A binder for this site on the DUF4314 domain-containing protein from the Vibrio harveyi group has to satisfy two kinds of chemistry at once. A helix presents greasy methionine, valine and phenylalanine side chains, while the neighboring loop and strand carry charges and backbone groups that are costly to bury without polar partners.

Target sequence: MKIEGMPSQFKVNMVKNSFPEGTRIEMLSMQNDPDPIPTGTKGTVKSVDDMGTLLMSWDNGRTLGVCVLEGDEVKII

Starting antibody Fv: VH: EVQLQQSGPELVQPGASVKISCKTSGYGALKYKTHWVKQSHGKSLEWIGGINFINGETSYKQSFKDKATLTVDKSSSTAYMELNSLTSEDSAVYYCATKFMKYWGQGTLVTVSA VL: DILLTQSPAILSVSPGERVSFSCRASQSVRFFLHWFQQRINGSPRLLIEYIAFPASGIPSRFSGSGSGTDFTLTINSVESEDIADYYCQQKLNGRRTFGSGTKLEIK

This is the structural model for those sequences.
């Protein structure tokens, strides 16, 4: 165990298991971003990084990531 | 560390409205949604809804959409819940909670009596 | 929406016994399942988040397990301070549901 200030590796692994590459999601609520992905926007999960961030390809062309462990909320569709 | 301080108990008449406050202290606490929970005497916890402190976005349990109104005042770090058209069914303890419901207020007792 | 059914409604055990609390969801909640403790006259207290991860300060005798629709909270050796109501909660899709609750009594 080596990380103070990083999320638990177990939590990150659970995010990875729930959001495999290709998962379709809809944005419900994004926090702490000056230009958030609008509620209702759909996109595809490309991967989950080691911080538990969903790396995204949104249908509107954006790539802004989703931090489900930091309060961002999405719906799997 | 986050602390939530709720307003005191309310004794109100049927048909009235009540507004409960939940003041949040702690650095960075406002980045998390504030959630509201109802607990009638001897019964389970019931989620009412949540509100994003930054942009004011709300979500509600369907049964509370016409009963509860959630608002925030960022300048005072205070969340509010207003309950309207009170009946005896609304008598309960109401909690606020934040940071994925890790931190809870002390509860506010609302008693609706004629 | 998603119903969480807890069983049994009441557990009565002696100090030192192992006890398990059951929570069943009406549909999969994936890993978005949490457990709360509420002592008499107290506010709810987060025990376990995301099925199995103890919250900060939670004694090691508490553990969680399960997947999908079936979840278990376990106390390996019950202590008198564990007298409380226990609730599961799901937060799939940003909406939250609490289970019906299980009361733990020590006898």
């Amino acid at each position: 165990m080596k990380i103070e200030g990083m999320p638990s590796q177990f939590k990150v692994n659970m995010v990875k298991n729930s959001f495999p590459e290709g998962t379709r999601i809809e944005m419900l609520s994004m926090q702490n971003d000056p230009d958030p992905i609008p509620t209702g926007t759909k996109g595809t999960v490309k991967s989950v990084d080691d911080m538990g961030t969903l790396l995204m390809s949104w249908d509107n062309g954006r790539t802004l990531g989703v931090c489900v462990l930091e309060g961002d909320e999405v719906k799997i569709i | 560390e986050v602390q939530l301080q709720q307003s005191g108990p309310e004794l109100v008449q049927p048909g009235a409205s009540v507004k409960i406050s939940c003041k949040t202290s702690g650095y960075g606490a406002l980045k998390y949604k504030t959630h509201w929970v109802k607990q009638s005497h001897g019964k389970s916890l019931e989620w009412i809804g949540g509100i994003n402190f930054i942009n004011g976005e709300t979500s509600y349990k369907q049964s509370f959409k016409d009963k509860a109104t959630l608002t925030v005042d960022k300048s005072s770090s205070t969340a509010y819940m207003e309950l309207n058209s009170l009946t005896s069914e609304d008598s309960a303890v109401y909690y606020c909670a934040t940071k994925f419901m890790k931190y809870w207020g002390q509860g506010t007792l609302v008693t609706v009596s004629a | 929406d998603i119903l969480l059914t807890q069983s049994p409604a009441i557990l009565s055990v002696s100090p030192g016994e192992r006890v398990s609390f059951s929570c069943r969801a009406s549909q999969s909640v994936r890993f978005f399942l949490h457990w709360f403790q509420q002592r008499i006259n107290g506010s709810p207290r987060l025990l376990i988040e995301y099925i199995a991860f103890p919250a900060s300060g939670i004694p090691s005798r508490f553990s969680g397990s399960g997947s999908g629709t079936d979840f278990t909270l376990t106390i390996n050796s019950v202590e008198s301070e564990d007298i409380a109501d226990y609730y599961c909660q799901q937060k799939l899709n940003g909406r939250r549901t609490f289970g019906s609750g299980t009361k733990l009594e020590i006898k």

Binder residues are marked heavy or light, and numbering runs sequentially along each chain. All structures and outcomes here are computed rather than measured. Each variant builds on the incumbent, the best design so far.

## Variant 1

What would you expect heavy Lys31His and heavy Phe100Asn to do to binding?

Prediction: They probably strengthen it, and this variant becomes the incumbent. Heavy position 31 trades a salt bridge with target Glu70 for packing against target Asn32. Heavy Phe100 rests on target Glu70 and Gly71, whereas asparagine only grazes target Leu69 and Gly71. Elsewhere, heavy Lys33 gains a backbone hydrogen bond to target Gln31, and heavy Lys99 a salt bridge with target Glu4. These polar gains may outweigh the losses.

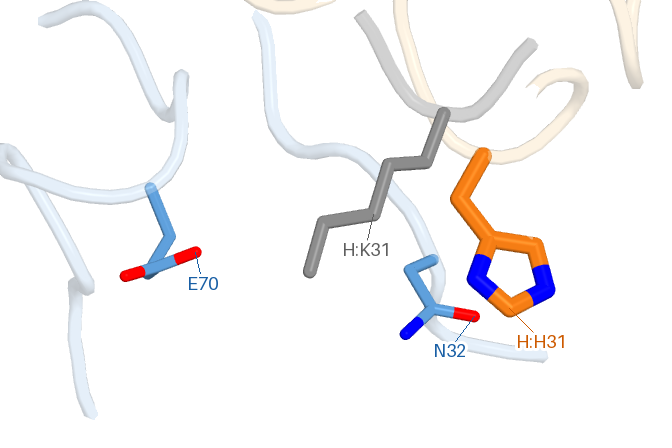
Heavy Lys31His beside target Asn32 and Glu70, with the old side chain gray, the new one orange and target residues blue. Each close-up shows one of several predicted models, with close polar atoms joined by dashes; the discussion ignores those that don't recur across predictions.

## Variant 2

What is the net effect of heavy Asn100Gln and light Phe31Leu?

Prediction: A net gain in binding, so both carry forward. The longer glutamine settles against target Gly71. Leucine keeps the ring's contacts with target Met14 and Val15 but releases target Ser18 and Phe19, which light Arg30 and Phe32 respectively pick up. Light Ile51 also meets target Met14. A smaller side chain may let its neighbors fit the helix better, although heavy Tyr32 loses a hydrogen bond to target Glu70 and the heavy Lys99 salt bridge disappears.

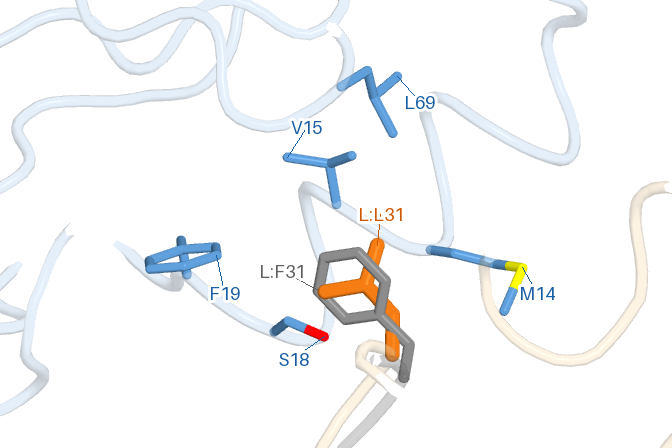
Light Phe31Leu with target Met14, Val15, Ser18 and Phe19.

## Variant 3

Do light Arg30Ser and light Tyr50Leu reduce affinity?

Prediction: Yes, affinity seems to fall sharply, and the incumbent stays. Light Arg30 normally lies against target Ser18 and Ile76, hydrogen-bonding to the former's backbone. Light Tyr50 covers target Leu69 and hydrogen-bonds to the backbone of target Val68, which a leucine side chain cannot do. The variant cannot be placed reliably, so its contacts are unknown.

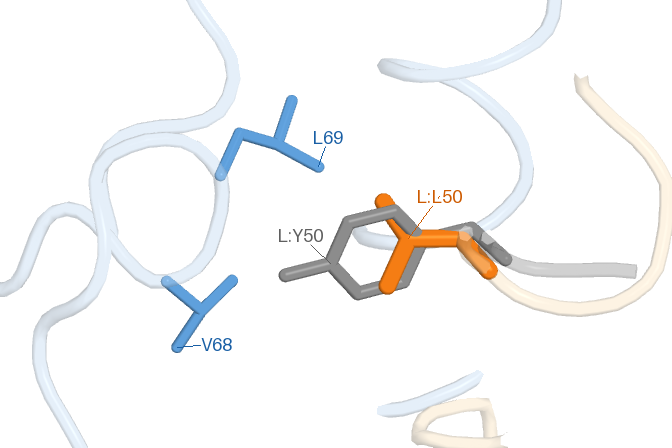
Light Tyr50Leu with target Val68 and Leu69.

## Variant 4

If the incumbent acquires light Phe32Met and light Tyr50Gln, which way does binding move?

Prediction: Most likely far downward, so neither is kept. The changes remove the rings that meet target Phe19 and Leu69, along with the hydroxyl suited to the target Val68 backbone. Flexible side chains may replace rings poorly here, but no dependable structure emerges to confirm this.

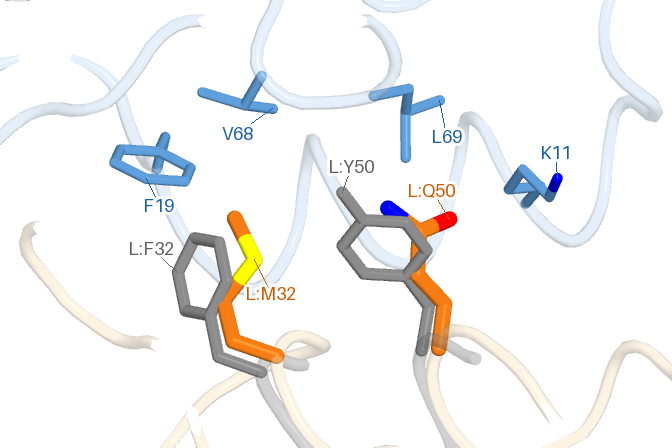
Light Tyr50Gln and Phe32Met laid onto the earlier design's pose, with target Lys11, Phe19, Val68 and Leu69.

## Variant 5

After heavy His31Lys and light Arg96Tyr, does binding go down?

Prediction: No, it goes up, giving a new incumbent. Heavy position 31 gives up packing and a hydrogen bond with target Asn32, and now only brushes target Gln31 and Asn32. Light position 96 exchanges a salt bridge with target Glu73 for a hydrogen bond. Since heavy Lys33 already pairs with that glutamate, a neutral donor may suit it better than a second cation, though neither change is tested alone.

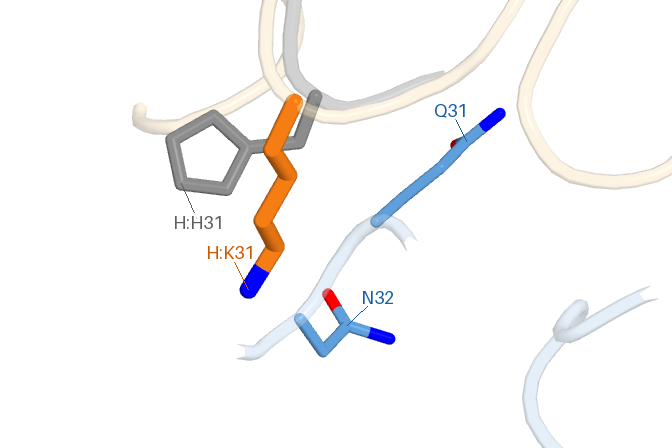
Heavy His31Lys with target Gln31 and Asn32.

## Variant 6

Does binding rise after heavy Phe53Pro and heavy Gln100Asp?

Prediction: No, it falls, and both are dropped. Neither residue at heavy position 53 holds a steady target contact. Aspartate loses most of glutamine's packing on target Gly71 and brings negative charge toward an acidic loop, a plausible penalty. A new hydrogen bond from heavy Asn52 to target Ser29 apparently fails to compensate.

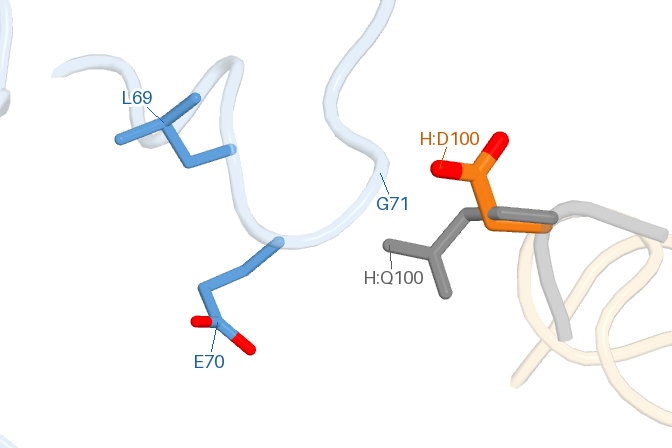
Heavy Gln100Asp with target Leu69, Glu70 and Gly71.

## Variant 7

What should heavy Gln100Asn and light Gly94Phe do to binding, if anything?

Prediction: They probably weaken it greatly, so the incumbent stands. Asparagine scarcely reaches target Gly71. Phenylalanine presses on target Leu28, Glu73 and Val74, which glycine only skims, but two hydrogen bonds vanish: light Tyr50 to target Val68, and light Tyr96 to target Glu73. The added bulk may push the interface out of register.

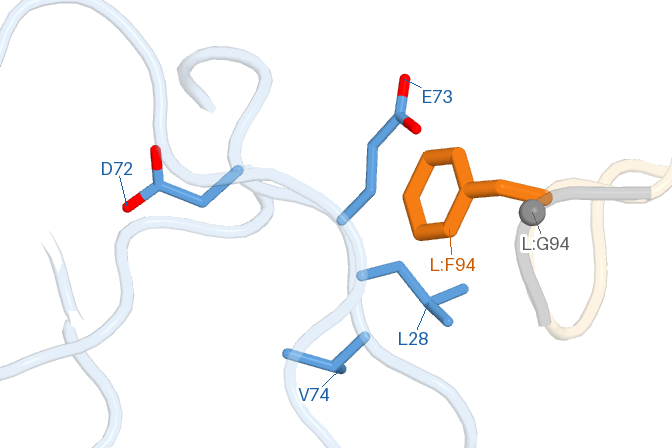
Light Gly94Phe with target Leu28, Glu73 and Val74.

## Variant 8

What is the net effect of heavy Lys33Ser and light Asn93Phe?

Prediction: A large net loss in binding, and neither survives. Serine cannot reproduce lysine's salt bridge with target Glu73. Light Asn93 lies against target Lys75 and hydrogen-bonds to the target Ile76 backbone, and phenylalanine lacks its amide. Either loss could matter, but the variant's placement is too uncertain to tell.

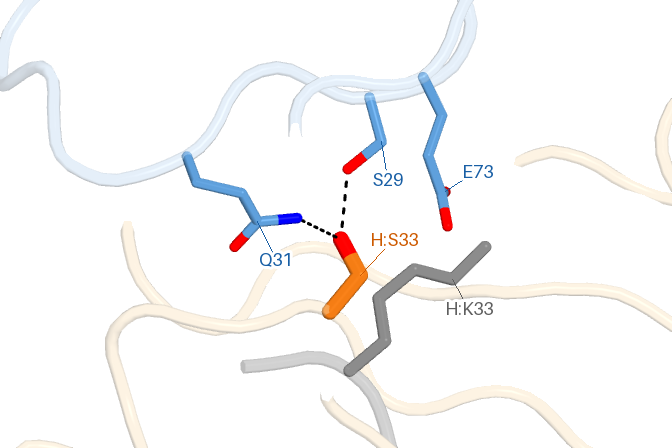
Heavy Lys33Ser with target Ser29, Gln31 and Glu73.

## Variant 9

Do light Arg30Leu and light Lys91Asn reduce affinity?

Prediction: No, affinity seems to increase, and both join the incumbent. Leucine still rests on target Ser18 but lacks arginine's hydrogen bond and its contact with target Ile76. Light position 91 goes from no steady contact to a faint one with target Glu73. These contacts do not explain the gain.

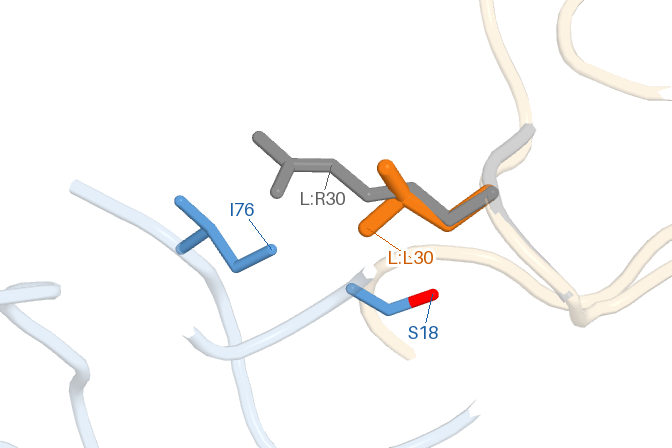
Light Arg30Leu with target Ser18 and Ile76.

## Variant 10

If the incumbent takes on light Glu49Asp and light Gly94Thr, where does binding go?

Prediction: Steeply downward, most likely, so both are discarded. Light Glu49, a framework residue, forms a salt bridge with target Lys11, which the shorter aspartate hardly reaches. Threonine adds packing on target Leu28 and Glu73. The broken bridge, crowding at light position 94, or both may be responsible.

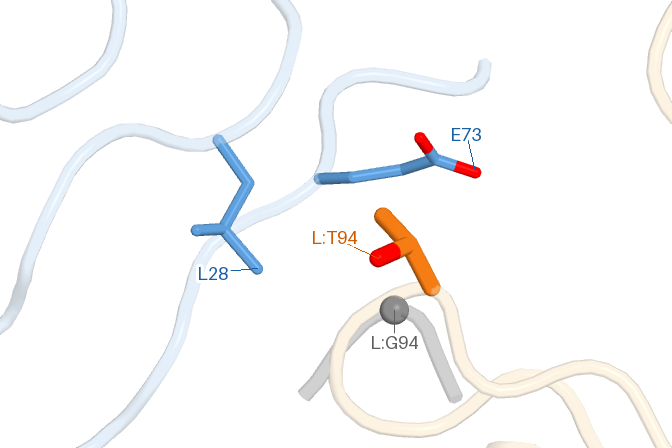
Light Gly94Thr with target Leu28 and Glu73.

## Variant 11

After light Asn93Trp and light Tyr96Asn, does binding drop?

Prediction: Yes, it drops, leaving the incumbent in place. Tryptophan spreads over target Val74, Lys75 and Ile76 but forfeits the backbone hydrogen bond. Light position 96 loses both its bond and its packing with target Glu73. Broader contact seems a poor substitute for these polar links.

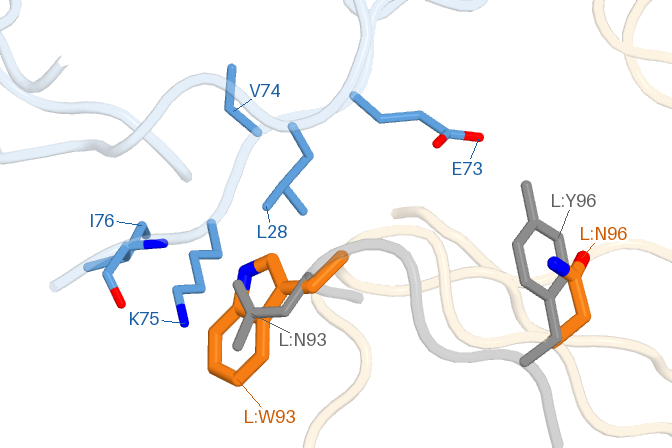
Light Asn93Trp and Tyr96Asn with target Glu73, Val74, Lys75 and Ile76.

## Variant 12

Does binding rise after heavy Tyr32Phe and heavy Glu57Asp?

Prediction: No, it stays about flat, and the incumbent remains. Either ring at heavy position 32 only grazes target Gln31 and Glu70. Aspartate loses glutamate's hydrogen bond to target Thr39, suggesting that this bond contributes little.

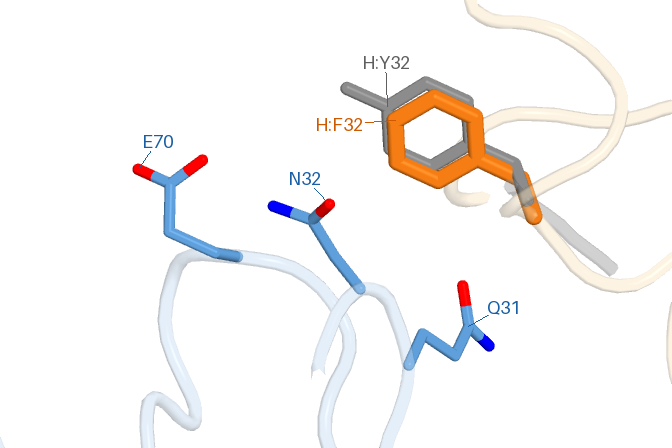
Heavy Tyr32Phe with target Gln31, Asn32 and Glu70.

## Variant 13

How would you expect heavy Glu57Met and light Ile51Tyr to affect binding?

Prediction: They probably weaken it severely, and neither is retained. Methionine loses the bond to target Thr39, while tyrosine, like isoleucine, sits against target Met14. Variant 12 loses that bond without evident cost, so tyrosine's bulk or the missing charge at heavy position 57 is a likelier cause. The contacts do not settle it.

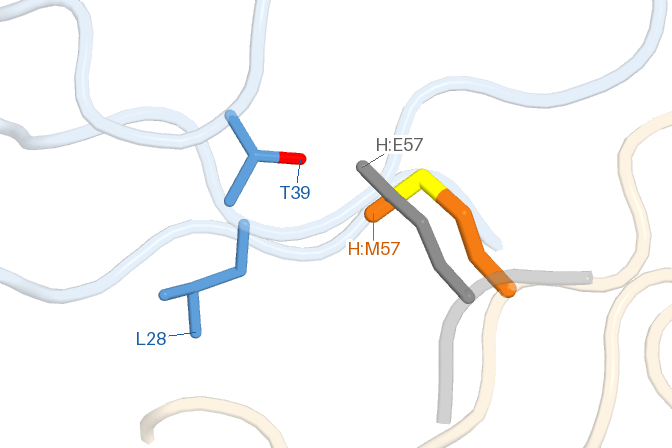
Heavy Glu57Met with target Leu28 and Thr39.

## Variant 14

What net effect follows from heavy Lys31Ser and light Ala52Met?

Prediction: Essentially none on binding, so the incumbent holds. Serine turns a glancing contact with target Asn32 into a hydrogen bond. Methionine leans on target Met14, whereas alanine just brushes target Phe10. The costs of shedding water and ordering a flexible side chain may cancel these additions.

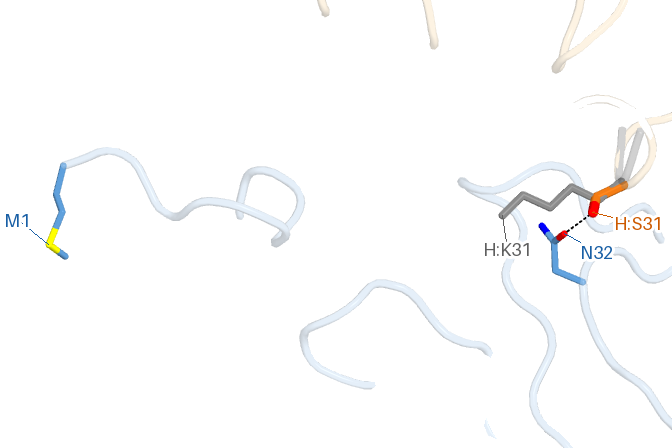
Heavy Lys31Ser with target Met1 and Asn32.

## Variant 15

Do light Leu31Tyr and light Asn93Phe reduce affinity?

Prediction: Yes, affinity seems to decrease greatly, and both are rejected. Tyrosine keeps target Met14 but loses target Val15. Phenylalanine covers target Lys75 and Ile76 without asparagine's hydrogen bond. Light Leu30 and Phe32 lose their helix packing, and light Tyr50 its backbone bond, although heavy Tyr32 gains a bond to target Glu70. As variant 2 suggests, a ring at light position 31 may crowd its neighbors.

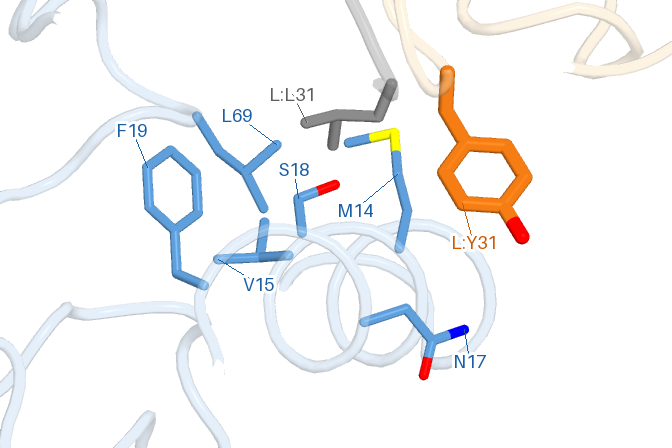
Light Leu31Tyr with target Met14, Val15, Ser18 and Phe19.

## What the target wants

The best design is variant 9, predicted to bind far better than the start. It carries heavy Phe100Gln and light Arg30Leu, Phe31Leu, Lys91Asn and Arg96Tyr, and its interface is modelled with confidence.

Final sequence: VH: EVQLQQSGPELVQPGASVKISCKTSGYGALKYKTHWVKQSHGKSLEWIGGINFINGETSYKQSFKDKATLTVDKSSSTAYMELNSLTSEDSAVYYCATKQMKYWGQGTLVTVSA VL: DILLTQSPAILSVSPGERVSFSCRASQSVLLFLHWFQQRINGSPRLLIEYIAFPASGIPSRFSGSGSGTDFTLTINSVESEDIADYYCQQNLNGRYTFGSGTKLEIK

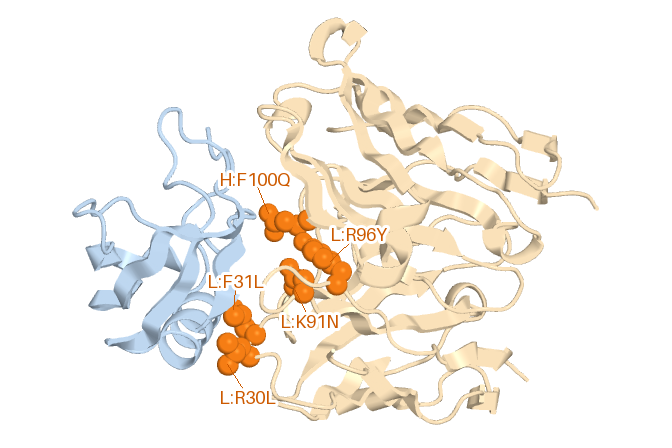
The final complex, with the target pale blue, the binder pale orange and side chains that differ from the start as orange spheres.

Against the target helix, the predictions favor fitted hydrophobic side chains: leucines at light 30 and 31, isoleucine at light 51, and phenylalanines at light 32 and 53. For the charges, they favor light Glu49 opposite target Lys11, and heavy Lys33 with light Tyr96 at target Glu73. Light Tyr50 and Asn93 supply hydrogen bonds to the target backbone at Val68 and Ile76, and neutral heavy Gln100 suits the acidic loop.

Because the changes come in pairs, individual roles remain inferences. With that limit, the predictions favor keeping glycine at light 94 and avoiding rings at light 31, 51 and 93, negative charge at heavy 100, and shorter side chains at light 49 and heavy 33.